# Shaping a minibinder against chitooligosaccharide deacetylase

The target was chitooligosaccharide deacetylase from Rhizobium meliloti.

Target sequence: MKHLDYIHEVPSNCDYGTEDRSIYLTFDDGPNPHCTPEILDVLAEYGVPATFFVIGTYAKSQPELIRRIVAEGHEVANHTMTHPDLSTCGPHEVEREIVEASEAIIAACPQAAVRHIRAPYGVWSEEALTRSASAGLTAIHWSADPRDWSRPGANAIVDAVLDSVRPGAIVLLHDGCPPDESGALTGLRDQTLMALSRIVPALHERGFAIRPLPPHH

Starting minibinder, 89 residues: MNRELYEELRAEIRGLVFQVAGRFLADAREAGVSEAHAAREFGLLHRMFTRKMRSAFAAEIEAAGVTDEDYEAMMREIGEEFVEAARRQ

Computed backbone of the complex, before any changes:
Amino acid sequence: MKHLDYIHEVPSNCDYGTEDRSIYLTFDDGPNPHCTPEILDVLAEYGVPATFFVIGTYAKSQPELIRRIVAEGHEVANHTMTHPDLSTCGPHEVEREIVEASEAIIAACPQAAVRHIRAPYGVWSEEALTRSASAGLTAIHWSADPRDWSRPGANAIVDAVLDSVRPGAIVLLHDGCPPDESGALTGLRDQTLMALSRIVPALHERGFAIRPLPPHH
Amino acid sequence: MNRELYEELRAEIRGLVFQVAGRFLADAREAGVSEAHAAREFGLLHRMFTRKMRSAFAAEIEAAGVTDEDYEAMMREIGEEFVEAARRQ
Repeated sequence: MKHLDYIHEVPSNCDYGTEDRSIYLTFDDGPNPHCTPEILDVLAEYGVPATFFVIGTYAKSQPELIRRIVAEGHEVANHTMTHPDLSTCGPHEVEREIVEASEAIIAACPQAAVRHIRAPYGVWSEEALTRSASAGLTAIHWSADPRDWSRPGANAIVDAVLDSVRPGAIVLLHDGCPPDESGALTGLRDQTLMALSRIVPALHERGFAIRPLPPHH
Repeated sequence: MNRELYEELRAEIRGLVFQVAGRFLADAREAGVSEAHAAREFGLLHRMFTRKMRSAFAAEIEAAGVTDEDYEAMMREIGEEFVEAARRQ
């Protein structure tokens, strides 16, 4: 049986050392009609690509945002259909969560190429890794996690990202939130938006290039 | 338009905007973000608020008889009020 695992960071472009200073921005839990549009505007302002790991039910409810993500040069990737803890799911549920999310993305945007998956909460199981591989999806984790969802302040998010990045880093941010929350400010992601507008120019100033996740690993 | 319901709605939204935008401004000043960059950040934030508050207060907006045009004007006014308040600090 082939060894199955997830990717924390992207190996340099070849085995030739430090000239590859690529950083990979990723966003979980969208698309969100309140947050995703403004995050896309910031990315467009700086001309940088990102990967959006979308929840399948949100992809179904926001097909225009899925199309916009793809049209603006970003990747739409799989974040399961309903955002469960996959380790608590039986094999049929795991497969359904993975397959239906990809189908929802393709239904919204047939030209989307769904190549990557990230497990909710970063919690994988052998079944989830196996089913992801069977679906042709590369399992992605992260190496830089500012915990933006916890609302630590935009400065704290910026500092956490800039202190932890190195060439190949996969940065975990959020443009939405899981279902089942209420309140006027719930899932606003204002701190992520502010932080992003500072992170991108700071990464460029430090000589990093922000690139799309590679299609194969 | 129900004027009493509108004033209650406006006051609540203004309070939320000032709460979040005030924290954003303090954060930006602490970080040494230029005034020009902070203004762009506020523009992004204000658009996000406008989308979010419409959804969060959909029932109250309907009950007050607030049209889309009235809602946009209200949000614009609140944004301008914040910018004016920020200049006096």

The target's site comprised helical stretches around Glu38 and Leu193, an edge at Asn155, and loops including His34 and Gly183 to Arg189. The binder faced it with two helices. All structures and binding effects described here were computed, not measured.

## Candidate 1: D27S and E41I

Binder Asp27, on helix 1, hydrogen-bonded to target Ala154 and Asn155, while Glu41, on helix 2, touched target Met194 and Ser197. Both formed salt bridges with target Arg198. The modeled complex suggested that these changes tightened binding, and this became the current lead.

Ser27 kept only a backbone hydrogen bond to target Asn155, and Ile41 rested against target Leu193, Met194 and Ser197. That largely nonpolar patch may have preferred isoleucine to an acid.

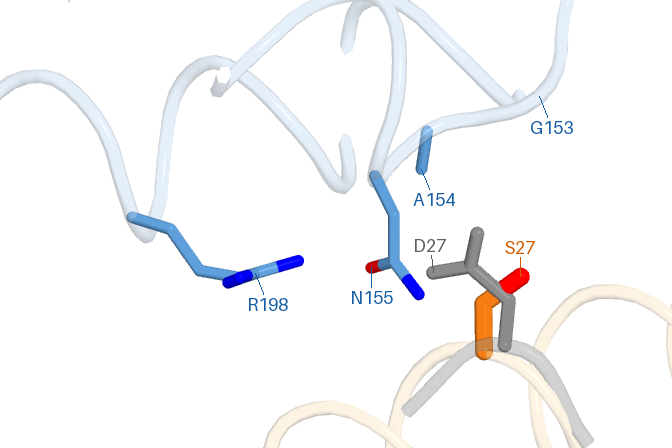
D27S, with the old side chain gray, the new one orange, and target Gly153, Ala154, Asn155 and Arg198 blue. Dashes in these pictures mark polar contacts in a single prediction; the description keeps to bonds found in a majority of the models.

## Candidate 2: H37E and L45W

On helix 2, binder His37 hydrogen-bonded to target Ser197, and Leu45 lay against target Asp190. Honestly, the prediction looked like a large step backward.

No reliable pose emerged to explain it, although charge repulsion or tryptophan's bulk could have contributed.

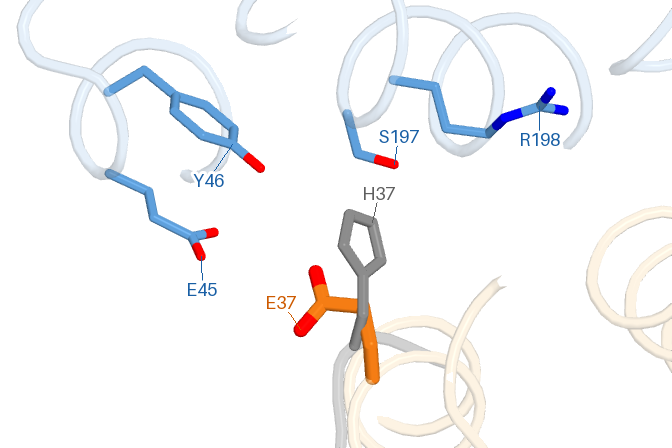
H37E overlaid on the earlier pose, with target Glu45, Tyr46, Ser197 and Arg198.

## Candidate 3: L44H and M53W

Also on helix 2, binder Leu44 touched target Glu38 and Leu193, while Met53 grazed target Ala184 and Leu185. This variant was predicted to bind more strongly and became the current lead.

His44 hydrogen-bonded to target Glu38 and Glu45 while contacting Asp41, Val42 and Leu193. Trp53 lay against target Ala184 and hydrogen-bonded to its backbone. Both rings combine packing surface with a hydrogen-bond donor, so either could have helped.

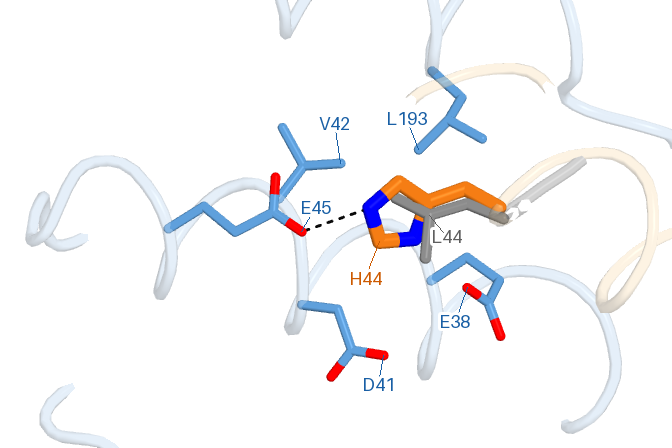
L44H with target Glu38, Asp41, Val42, Glu45 and Leu193.

## Candidate 4: H44R and W53M

These changes replaced the binder rings that bonded to target Glu38, Glu45 and Ala184. The modeled complex suggested looser binding than the current lead's.

Arg44 formed salt bridges with target Glu38, Asp41 and Glu45, while Met53 touched target Ala184 without the backbone bond. Perhaps charge pairing could not repay that loss, or arginine itself fitted less well.

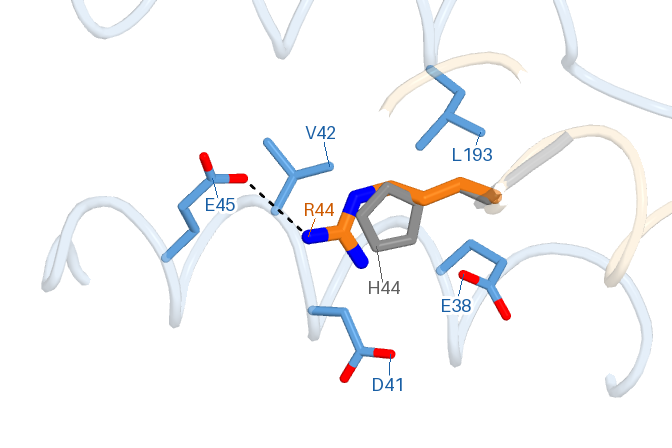
H44R with target Glu38, Asp41, Val42, Glu45 and Leu193.

## Candidate 5: A31Q and S55N

Binder Ala31, on helix 1, brushed target Asn155 and Arg198, and Ser55, on helix 2, just reached target His34. The mutant looked like a step backward in the prediction.

Gln31 settled against both of its target neighbors, while Asn55 had no lasting partner. The contacts did not clearly explain the decline.

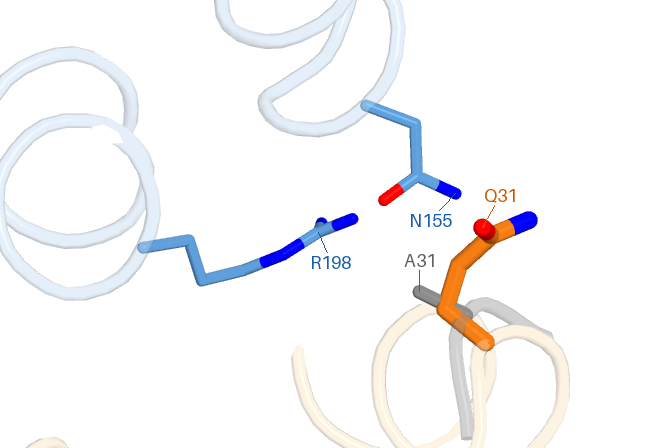
A31Q with target Asn155 and Arg198.

## Candidate 6: S27D

Binder Ser27 made a backbone hydrogen bond to target Asn155. With aspartate restored, the variant was predicted to bind about as strongly, so serine stayed.

Asp27 kept that bond and added packing against the same residue. This hinted that E41I drove the gain in candidate 1, although the surrounding design had since changed.

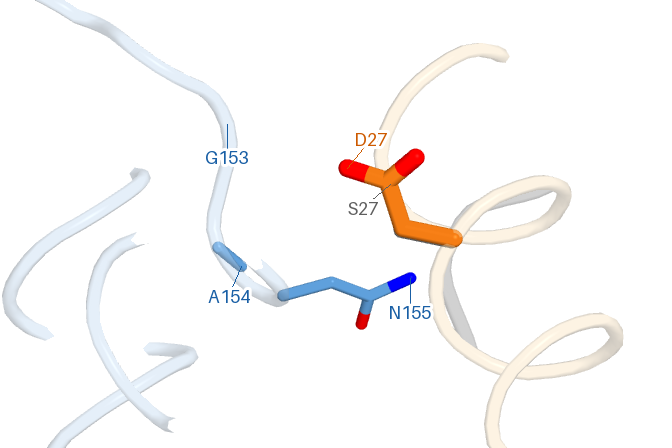
S27D with target Gly153, Ala154 and Asn155.

## Candidate 7: Q19R and L45I

Binder Gln19, on helix 1, skimmed target Leu185, and Leu45 contacted target Asp190 and Leu193. The modeled complex suggested essentially unchanged binding, and neither change was kept.

Arg19 found no steady partner, and Ile45 retained only target Asp190. A similarly sized nonpolar side chain apparently sufficed at position 45.

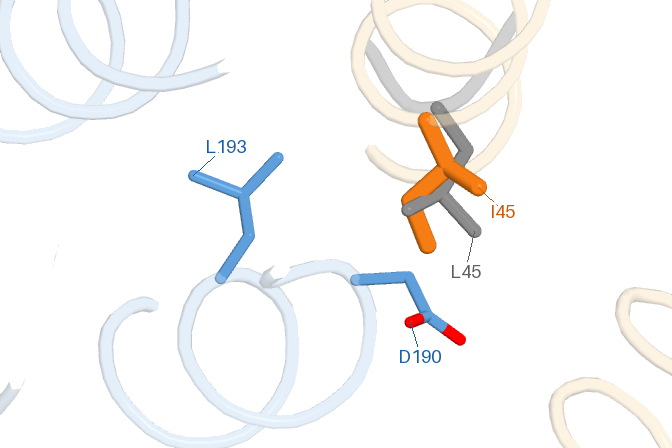
L45I with target Asp190 and Leu193.

## Candidate 8: F24N

Binder Phe24, on helix 1, leaned on target Met194. The computed mutant looked like an improvement and became the current lead.

Asn24 preserved that contact and hydrogen-bonded to target Asp190, while binder Ala28 now also reached Met194. The smaller amide likely supplied a polar partner for the acid and allowed closer packing.

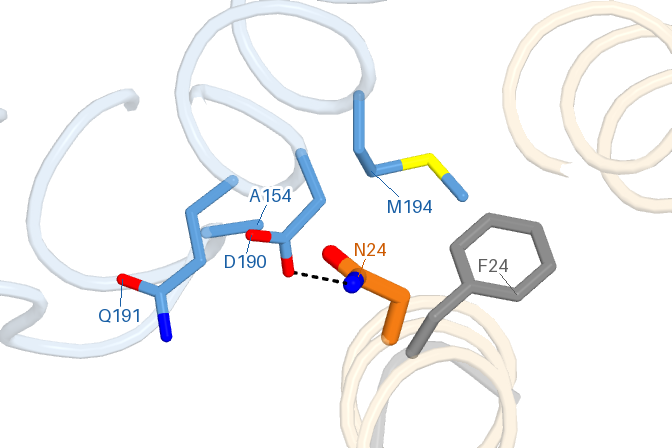
F24N with target Ala154, Asp190, Gln191 and Met194.

## Candidate 9: M48E and F57I

On helix 2, binder Met48 nestled among target Cys35, Glu38, Leu188, Arg189, Asp190 and Leu193, and Phe57 touched target Ala184. The variant was predicted to bind far less strongly.

It could not be placed with confidence. Burying glutamate near two target acids was a plausible cause, though F57I might have contributed.

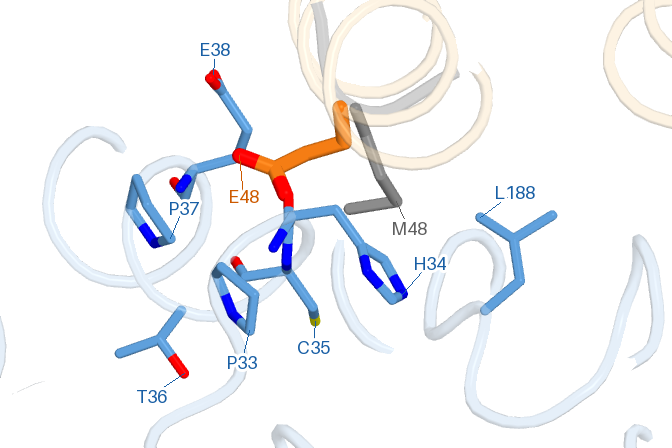
M48E overlaid on the earlier pose, with target Pro33 through Glu38 and Leu188.

## Candidate 10: N24W and H44R

Binder Asn24 hydrogen-bonded to target Asp190, and His44 to target Glu38 and Glu45. The modeled complex suggested that replacing both loosened binding greatly.

Trp24 touched target Met194 but lost the Asp190 bond, and binder Ala28 lost its packing. Arg44 paired with target Glu45 but left Glu38. Losing polar contacts on both helices may have compounded the cost.

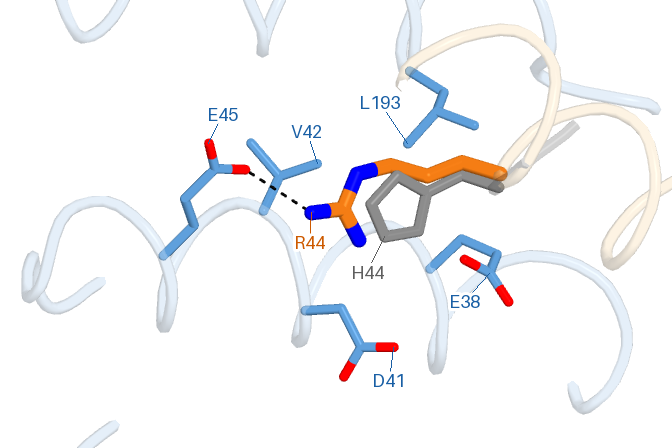
H44R with target Glu38, Asp41, Val42, Glu45 and Leu193.

## Candidate 11: R40E and M48Q

Binder Arg40, on helix 2, formed a salt bridge with target Glu45 and a hydrogen bond with Tyr46. Binder Met48 filled the pocket beside target Leu188. Honestly, the prediction looked like a major setback.

No dependable pose resulted. Charge reversal could have repelled target Glu45, and glutamine may have been too polar for the pocket.

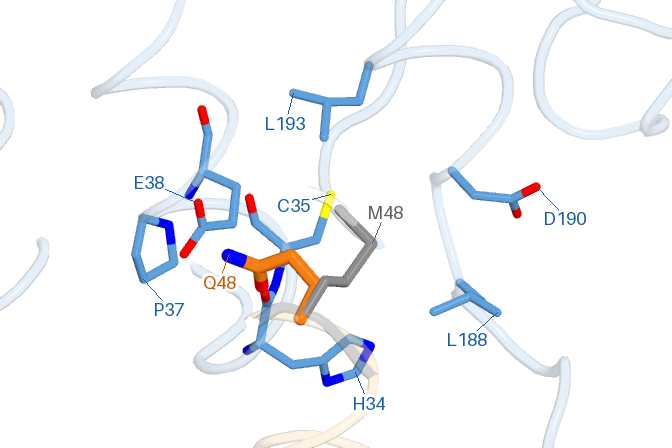
M48Q overlaid on the earlier pose, with target residues including Cys35, Glu38, Leu188 and Leu193.

## Candidate 12: F49A

Binder Phe49, on helix 2, rested on target Leu188. The variant was expected to bind about as strongly, and the current lead stood.

Ala49 scarcely reached that leucine, suggesting that the ring had contributed little.

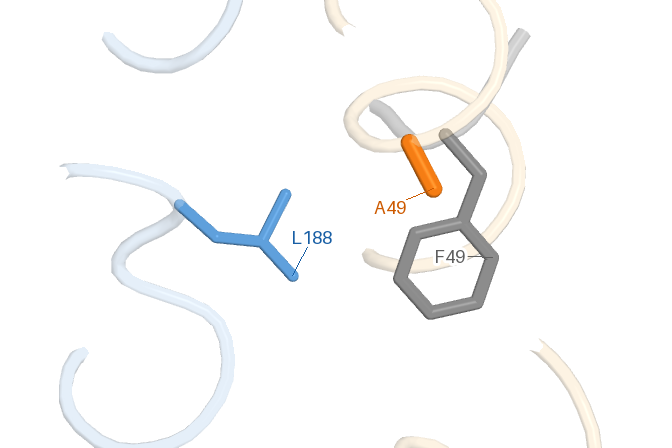
F49A with target Leu188.

## Candidate 13: K52R

Binder Lys52, on helix 2, touched target His34, Ala184 and Leu188 and hydrogen-bonded to the backbones of Gly183 and Thr186. The modeled complex suggested no real change in binding, so lysine remained.

Arg52 kept all but the Ala184 contact, consistent with one long, positive side chain substituting for another.

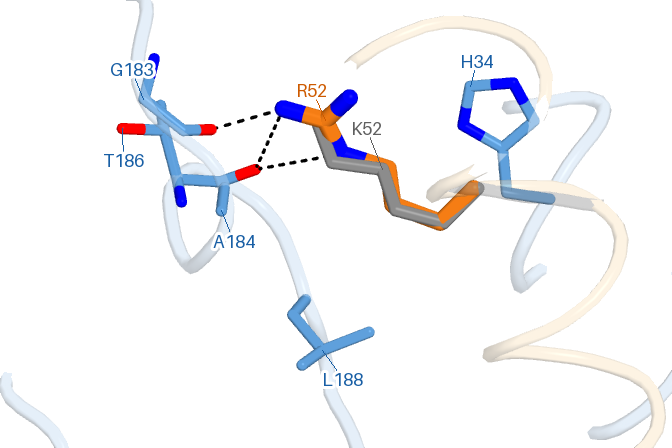
K52R with target His34, Gly183, Ala184, Thr186 and Leu188.

## Candidate 14: K52T

Here the same lysine, bonded to the target's loop backbone, gave way to a short side chain. The prediction looked like a wash, and the change was not kept.

Thr52 touched target His34 and Leu188 but lost both hydrogen bonds. Those bonds may have offered little advantage over bonding to water.

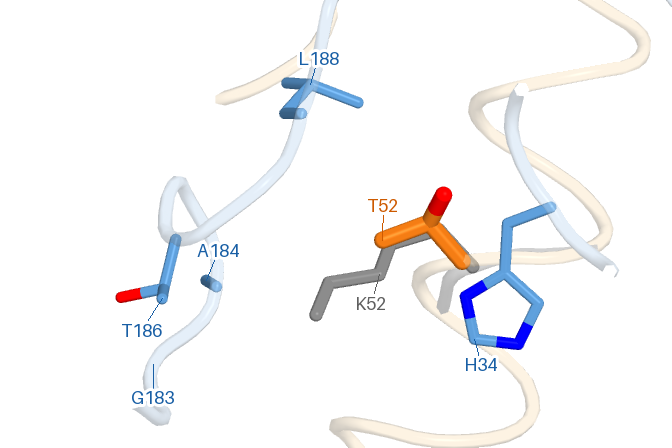
K52T with target His34, Gly183, Ala184, Thr186 and Leu188.

## Candidate 15: L16F

Binder Leu16, on helix 1, only grazed target Ala184. The variant was predicted to bind about as strongly, leaving the current lead in place.

Phe16 lay against target Ala184 and Leu185, but this added contact was perhaps too peripheral to matter.

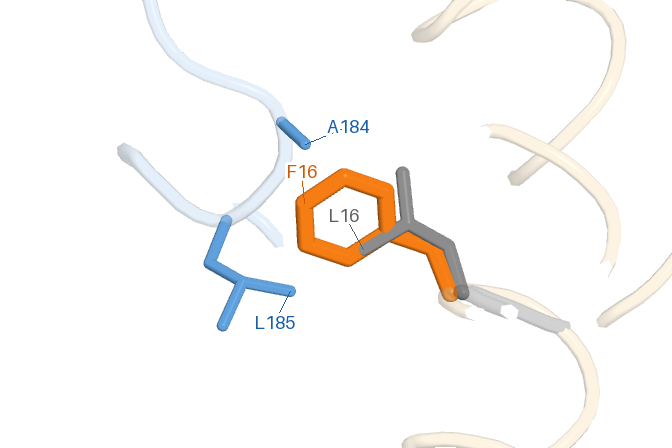
L16F with target Ala184 and Leu185.

## Candidate 16: I41S and H44E

Binder Ile41 contacted target Met194 and Ser197, while His44 sat among target Glu38, Asp41 and Glu45. The modeling suggested much looser binding.

The pose was uncertain. Serine presumably gave up nonpolar packing, and glutamate would have faced an acidic cluster, but their effects could not be separated.

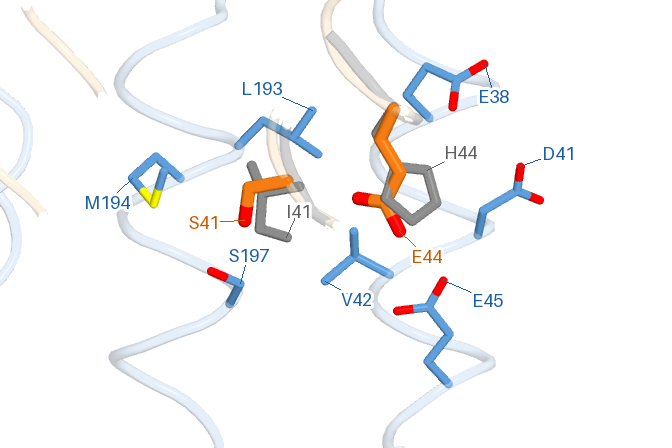
H44E and I41S overlaid on the earlier pose, with target residues including Glu38, Asp41, Glu45, Met194 and Ser197.

## The best design

Candidate 8 was best overall, carrying F24N, D27S, E41I, L44H and M53W. It was predicted to bind far better than the start, with a confidently modeled interface.

Final sequence: MNRELYEELRAEIRGLVFQVAGRNLASAREAGVSEAHAARIFGHLHRMFTRKWRSAFAAEIEAAGVTDEDYEAMMREIGEEFVEAARRQ

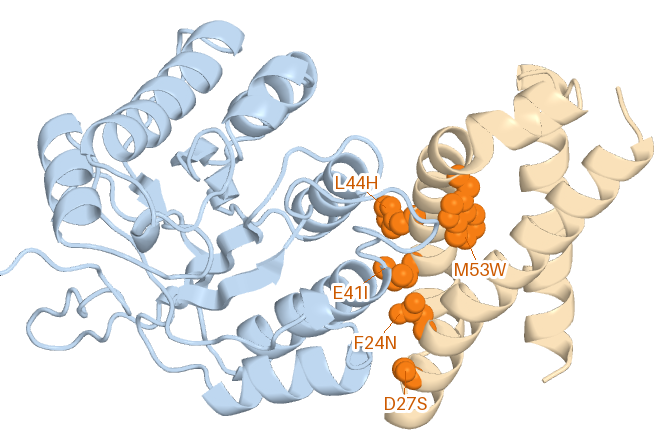
The final complex, with the target pale blue, the binder pale orange, and side chains differing from the start as orange spheres.

## What this target wants

The predictions favored a nonpolar center on binder helix 2, with Ile41 against target Met194 and Met48 beside target Leu188 and Leu193. Around it they favored hydrogen-bond donors: a compact Asn24 for target Asp190, Arg40 and His44 for the target's acidic helix, and Trp53 for the backbone of target Ala184. Only Asn24's benefit was isolated by a single change.

Binder positions 16, 27, 49 and 52 tolerated the substitutions tried. Judging from paired changes, the predictions favored avoiding acids at binder positions 37, 40, 44 and 48, polar residues at 41 and 48, arginine at 44, and tryptophan at 24 or 45.